The site on this bacterial four-helix bundle protein posed a problem of mixed chemistry: a binder had to cover a long, largely nonpolar helical surface while accommodating the charged side chains along its edges. The starting binder was a 69-residue miniprotein of two helices joined by an acidic loop. All structures and outcomes described here were computed, not measured.

Target sequence: MPKNQTAKVIGNQLLRCGTSVGANYRASCRAKSPADFIAKMAIVEEECDESIYWMELIAEAGLMNEKRLTDLKNEANEILSMVVASIKTARSRK

Starting binder sequence: PSITEEAREEREEGRKEQREIRKEALEAFQRAGDDDDDDPEVRREFLAVLWYDLILFAAIIALLVAELL

In silico complex, binder last:
């Protein structure tokens, strides 16, 4: 696949999301309060959801076959489910 | 007989098993969250599973972006 500016723009955004998810999850594990944990996990949720958007743009722009992205999008959705559950639980704890 | 087809099937089976592990961890975590005497071991296992998934997610993204560029 030839490299171009569109691939660089979208790819860099996807990479930012992927690294941000990891960094913010690590920060949530070191949170100093339930509120800090929830705030960091909310960022993880937002960045994970945004990564799906960039993957969809990669497919829409014809930069990669949609089937190449299906497993990664499924993984992102499973991560979102776990993240949402952790936030809900953290909000309900005393 | 296709060796590459067998390798693909083994990867797909491994993915199915990992999804089941995540599902079980999530269900256990949700059950523990409903209990005031929350079991920290269940929470620790859930967080470890999620951490592994996030590292793998980030690694796959990095490889995909490298292929794209």
């Amino acid at each position: 696949m030839p490299k171009n500016q569109t691939a660089k723009v979208i790819g860099n955004q996807l990479l930012r999301c992927g690294t941000s998810v990891g960094a913010n999850y690590r920060a949530s594990c070191r949170a100093k309060s339930p509120a800090d944990f929830i705030a960091k996990m909310a960022i993880v949720e937002e960045e994970c959801d945004e990564s799906i958007y960039w993957m969809e743009l990669i497919a829409e722009a014809g930069l990669m076959n949609e089937k190449r992205l299906t497993d990664l999008k499924n993984e992102a959705n499973e991560i979102l489910s776990m993240v949402v559950a952790s936030i809900k639980t953290a909000r309900s704890r005393k | 007989p296709s060796i590459t087809e067998e390798a693909r099937e083994e990867r797909e089976e491994g993915r199915k098993e990992q999804r089941e592990i995540r599902k079980e961890a999530l269900e256990a975590f949700q059950r523990a969250g409903d209990d005031d005497d929350d079991d920290p071991e269940v929470r620790r296992e859930f967080l470890a599973v999620l951490w592994y998934d996030l590292i793998l997610f980030a690694a796959i993204i990095a490889l995909l972006v490298a292929e794209l560029l």

Each variant was made from the working design, the best binder up to that point, and compared with it. Mutations always refer to the binder.

The first variant combined D36E, at a loop position with no steady target contact, and L64G, at a helix 2 leucine that lay against target M64 and L69. The pair was predicted to be detrimental to binding and was dropped. No reliable pose emerged. Glycine may have cost both nonpolar contact and helix stability, although the mutations were not tested separately.

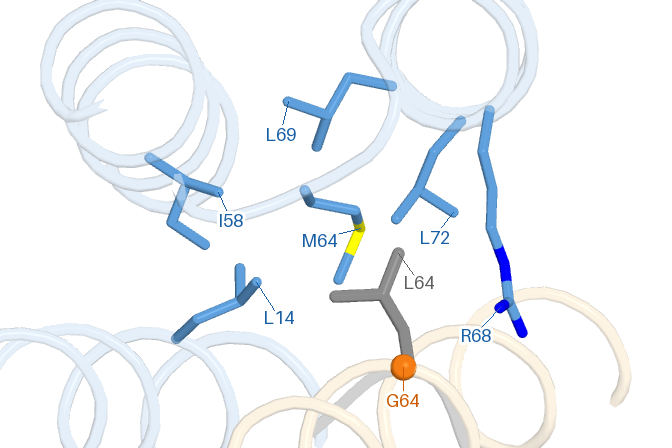
L64G near target M64 and L69, with the old side chain gray, the new one orange and target residues blue. Dashes in these pictures mark polar contacts in a single prediction; the text follows the consensus of the predictions, so the two can differ.

R19N/D38Q replaced a helix 1 arginine resting on target E78 and a loop aspartate forming a salt bridge with target R93. In the model this was a neutral change for binding, and it was not kept. The pose was too uncertain to show what either amide did.

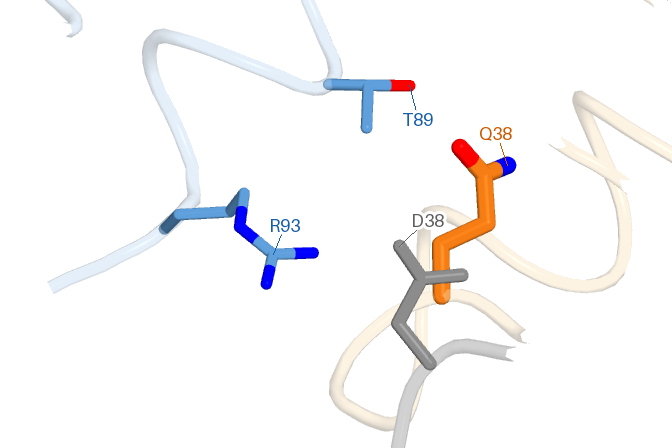
D38Q beside target T89 and R93.

V49L enlarged a helix 2 valine that only grazed target M82. The variant showed essentially no change in predicted affinity and was set aside. Its placement was also uncertain, leaving the leucine's contacts unknown.

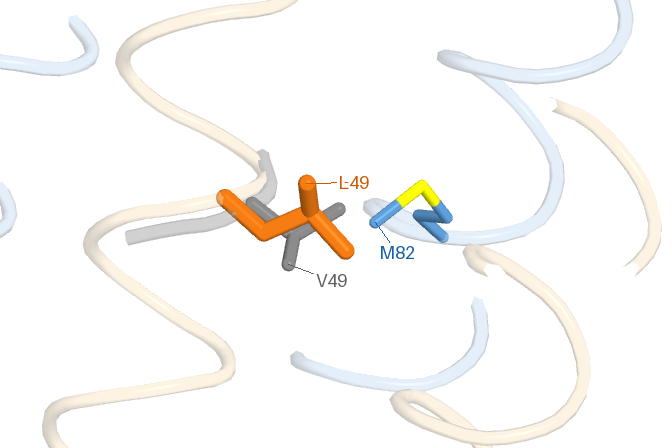
V49L near target M82.

L54I altered a leucine in the middle of helix 2 that sat against target V21, Y25 and I79. It was predicted to be beneficial for binding and entered the working design. Isoleucine kept the same partners, while target L15 passed from binder I61 to V65 and binder D38 lost its packing against target R93. Branching nearer the backbone may have seated the helix better, but the contacts alone did not explain the gain.

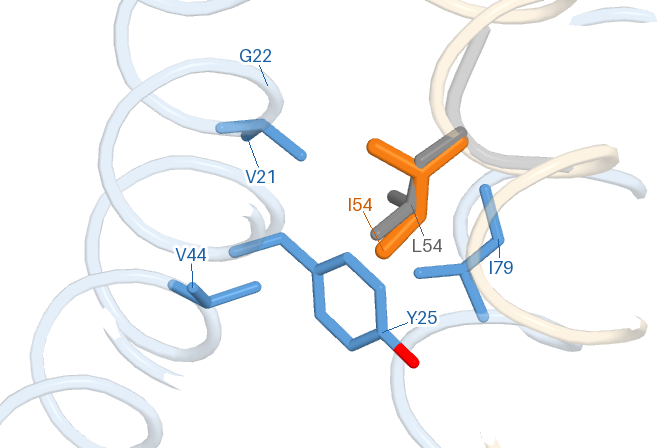
L54I among target V21, Y25 and I79.

R15E reversed the charge of a helix 1 arginine paired with target D71. The change was computed to be neutral for binding and was not retained. Glutamate now lay near a like charge without evident penalty, suggesting that this salt bridge contributed little.

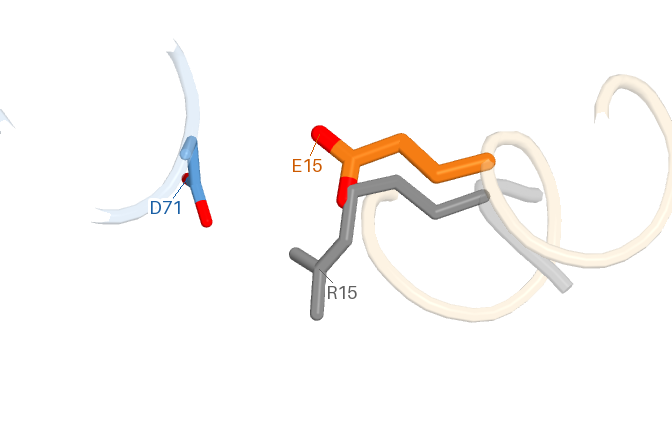
R15E opposite target D71.

D38E/F46I lengthened the loop aspartate paired with target R93 and replaced a helix 2 phenylalanine covering target M82 and S86. The variant showed a large loss of predicted affinity and was discarded. It had no dependable pose. Since glutamate preserved the charge, loss of the aromatic ring was the likelier cause, though neither mutation was isolated.

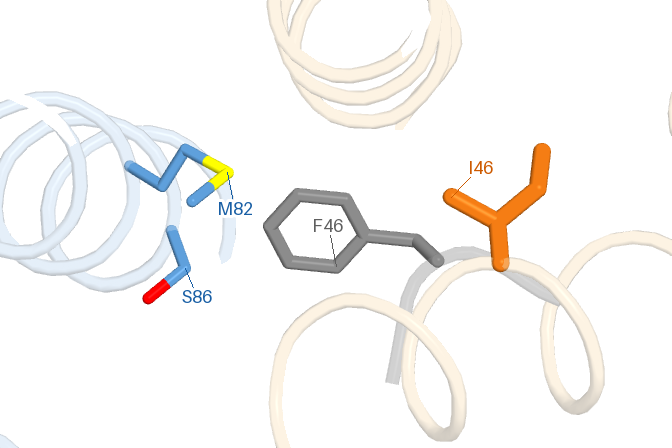
F46I near target M82 and S86, with the variant laid onto the earlier design's pose.

W51F/V65Q changed two helix 2 residues, a tryptophan against target Y25 and a valine against target G11, L14 and L15. Together they were predicted to weaken binding, and neither was kept. The complex could not be modelled with confidence. A polar amide would plausibly suit the leucine-lined patch poorly, but the smaller ring could also have contributed.

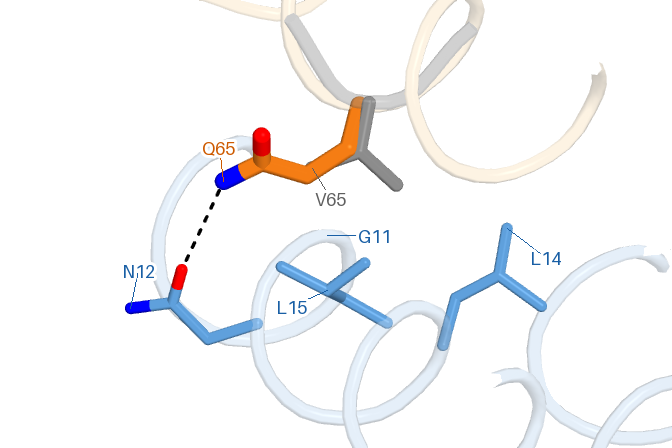
V65Q facing target G11, N12, L14 and L15.

L47F replaced a helix 2 leucine that touched target Y25 and F37 and made a backbone hydrogen bond to that tyrosine. It was an improvement for modelled binding and joined L54I in the working design. Phenylalanine retained these interactions and also reached target S86, while binder V49 settled against target M82. The broader ring probably filled this aromatic corner more completely.

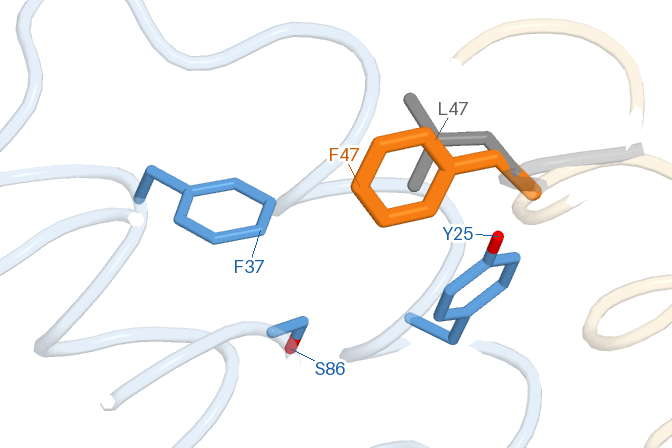
L47F among target Y25, F37 and S86.

R15G removed the helix 1 side chain that paired with target D71. Predicted affinity was about the same, so the arginine stayed. Glycine made no lasting target contact, and binder F29 picked up target A85. As with R15E, the salt bridge appeared dispensable.

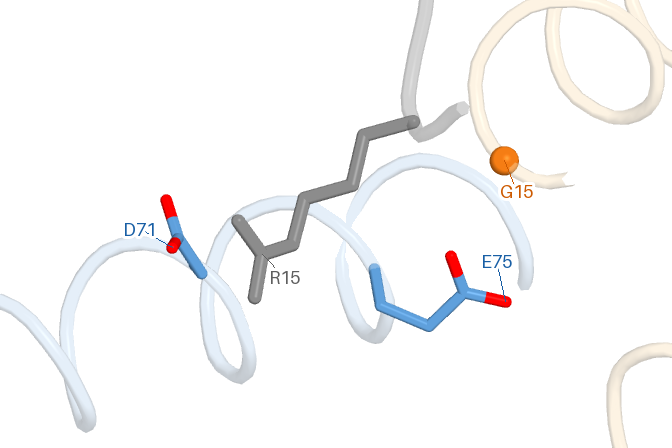
R15G near target D71 and E75.

F29I replaced a helix 1 ring lying on target S86 and T89. The mutation was predicted to be detrimental to binding and was rejected. Isoleucine contacted target A85 instead, binder F47 lost target S86, and binder V49 lost target M82. The shorter side chain apparently could not span this surface, loosening the neighbouring packing.

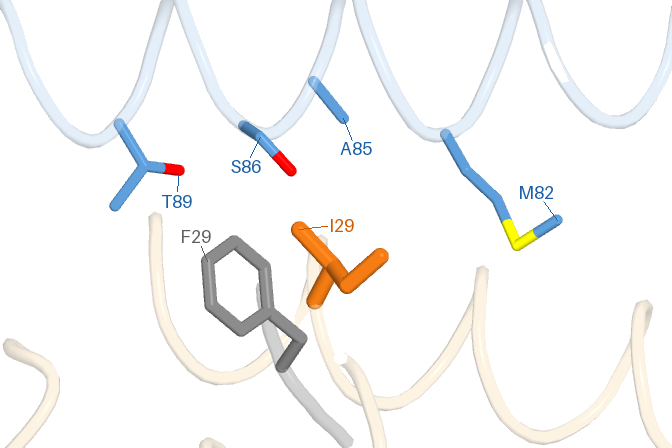
F29I near target A85, S86 and T89.

R22H changed a helix 1 arginine that rested on target M82. This was a setback for computed binding and was not adopted. Histidine still touched the methionine, and new contacts joined binder R11 to target D71 and binder F47 to target C29. However, binder F29 and F47 both lost target S86, and binder F46 lost target M82. The short, rigid side chain may have shifted the binder at the expense of its aromatic contacts.

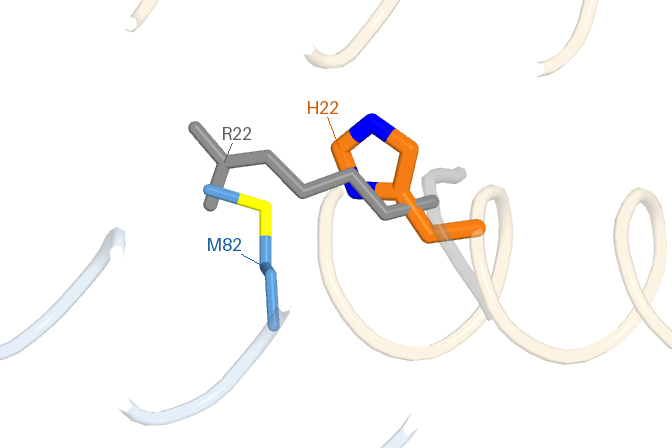
R22H beside target M82, with the old binder laid onto the new pose.

L26F/L69Q altered a helix 1 leucine that only brushed target S81, M82 and A85, and the binder's terminal leucine, which lay on target A7 and K8. The variant showed a gain in predicted affinity, and both mutations were carried forward. F26 packed against the residues that leucine had brushed, whereas Q69 made only glancing contact. Binder V49 lost target M82, and binder L68 lost target A7. Better filling by the ring was a plausible explanation, but credit could not be divided.

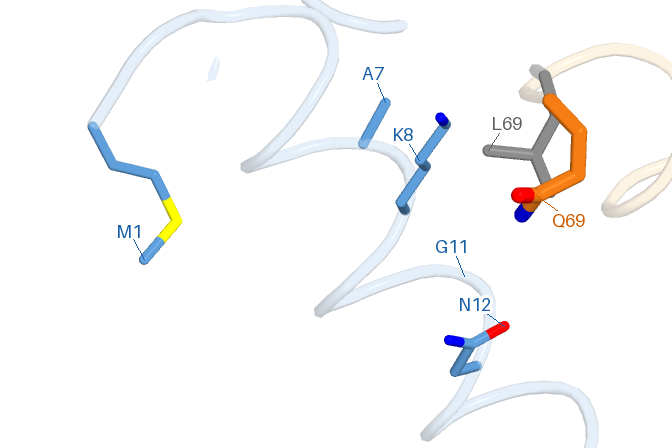
L69Q near target A7, K8, G11 and N12.

W51G removed the helix 2 tryptophan, which then lay across target G22, Y25 and R26. It was predicted to be beneficial for binding and was added to the working design. Glycine scarcely touched target Y25 and binder F57 lost target E75, but binder L50 reached target V83 and binder D37 gained a backbone hydrogen bond to target R93. The bulky indole may have prevented closer seating. This also made V65Q the stronger suspect in the earlier W51F/V65Q result.

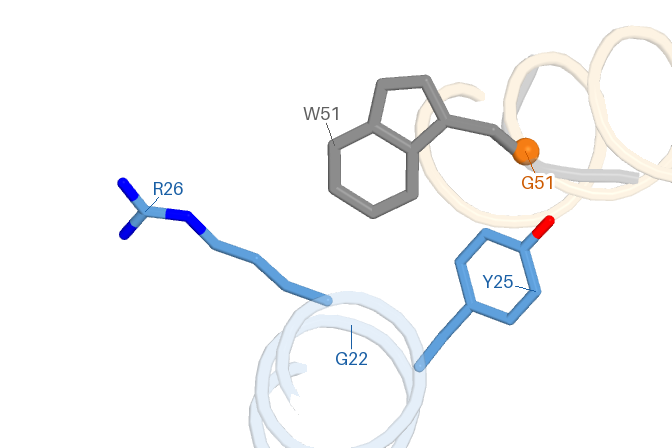
W51G opposite target G22, Y25 and R26.

F57W enlarged a helix 2 ring that contacted target L72, A76 and I79. The change was neutral for modelled binding and was not taken up. Tryptophan added target G18, V21, C48, S51 and E75 and donated a hydrogen bond to the backbone of target L72. Meanwhile binder D37, F46 and L50 lost target R93, S86 and V83, respectively. Local gains thus seemed to be offset by losses toward the loop.

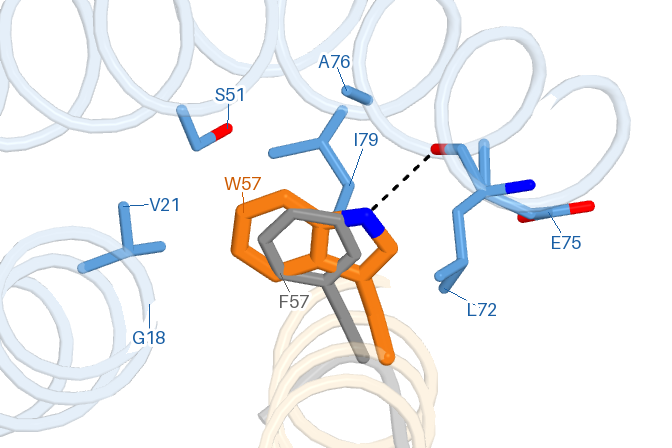
F57W among target G18, V21, L72, A76 and I79.

D38F replaced the loop aspartate that both leaned on target R93 and formed a salt bridge with it. The variant showed a loss of predicted affinity and was dropped. Phenylalanine still contacted the arginine, but the salt bridge and the hydrogen bond from binder D37 were gone. Because the earlier variant containing D38Q had been neutral, poor accommodation of a large nonpolar ring may have mattered as much as charge.

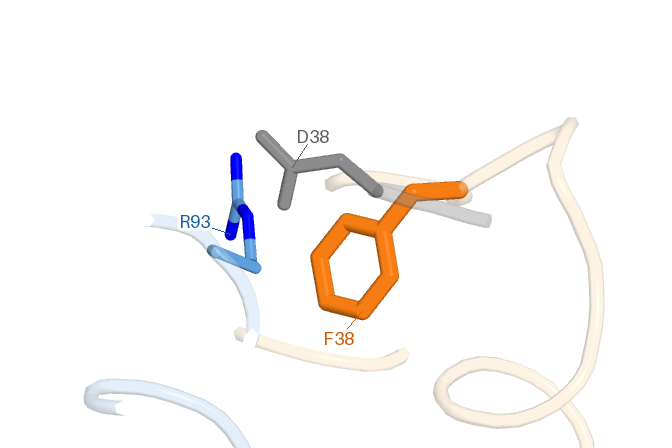
D38F beside target R93.

I60W/L64H changed helix 2 residues that touched target L72 and target M64 and L69, respectively. The pair was predicted to be neutral for binding and was not kept. W60 spread over target D71, L72 and E75, and binder F57 regained target E75. H64 kept target M64, exchanged target L69 for L72, and hydrogen-bonded to the backbone of target R68. The added contacts may only have compensated for placing a more polar residue in a nonpolar patch.

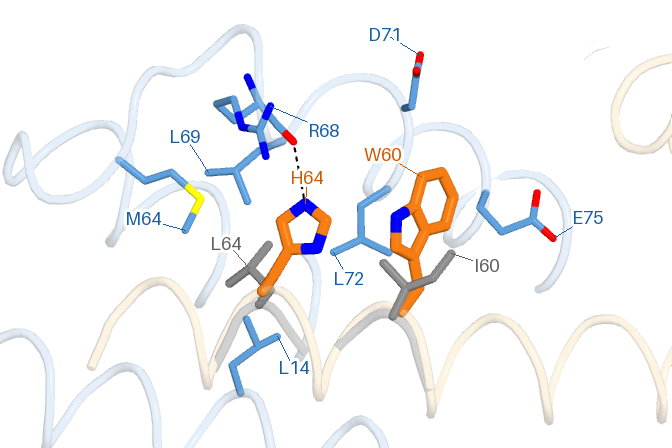
I60W/L64H near target M64, R68, L69, D71, L72 and E75.

The best design overall carried L26F/L47F/W51G/L54I/L69Q. Its predicted binding was far better than that of the starting binder, and its interface was modelled with confidence.

Final binder sequence: PSITEEAREEREEGRKEQREIRKEAFEAFQRAGDDDDDDPEVRREFFAVLGYDIILFAAIIALLVAELQ

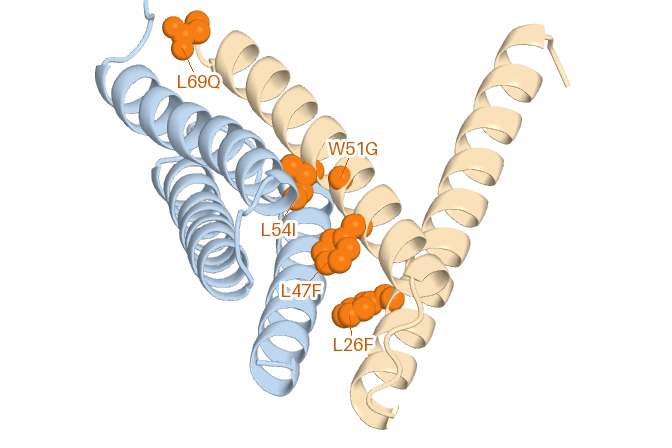
The final complex, with the target pale blue, the binder pale orange and side chains that differ from the start as orange spheres.

The predictions favored a continuous nonpolar face on binder helix 2. L50 and I54 covered the region around target Y25, F57 and I60 met target L72, and I61, L64, V65 and L68 filled the patch around target L14 and M64. Near the loop, the preference was for aromatic rings: binder F26, F29, F46 and F47 together covered target M82, A85, S86, T89, Y25 and F37, with the clearest evidence at positions 29 and 47. Binder position 51 did better with glycine than tryptophan, position 54 with isoleucine than leucine, and position 22 with arginine than histidine. At the edges, binder R22, D38 and E67 paired with target E75, R93 and R68, whereas charge at binder position 15 made little predicted difference.

The predictions argued against replacing the ring at binder position 29 with isoleucine or placing a ring at position 38. Less certainly, because these came from paired mutations, they disfavored isoleucine at position 46, glycine at 64 and glutamine at 65. Extra bulk and extra contacts brought no assured benefit, and the modelled gains appeared to depend on how well the whole face settled against the target.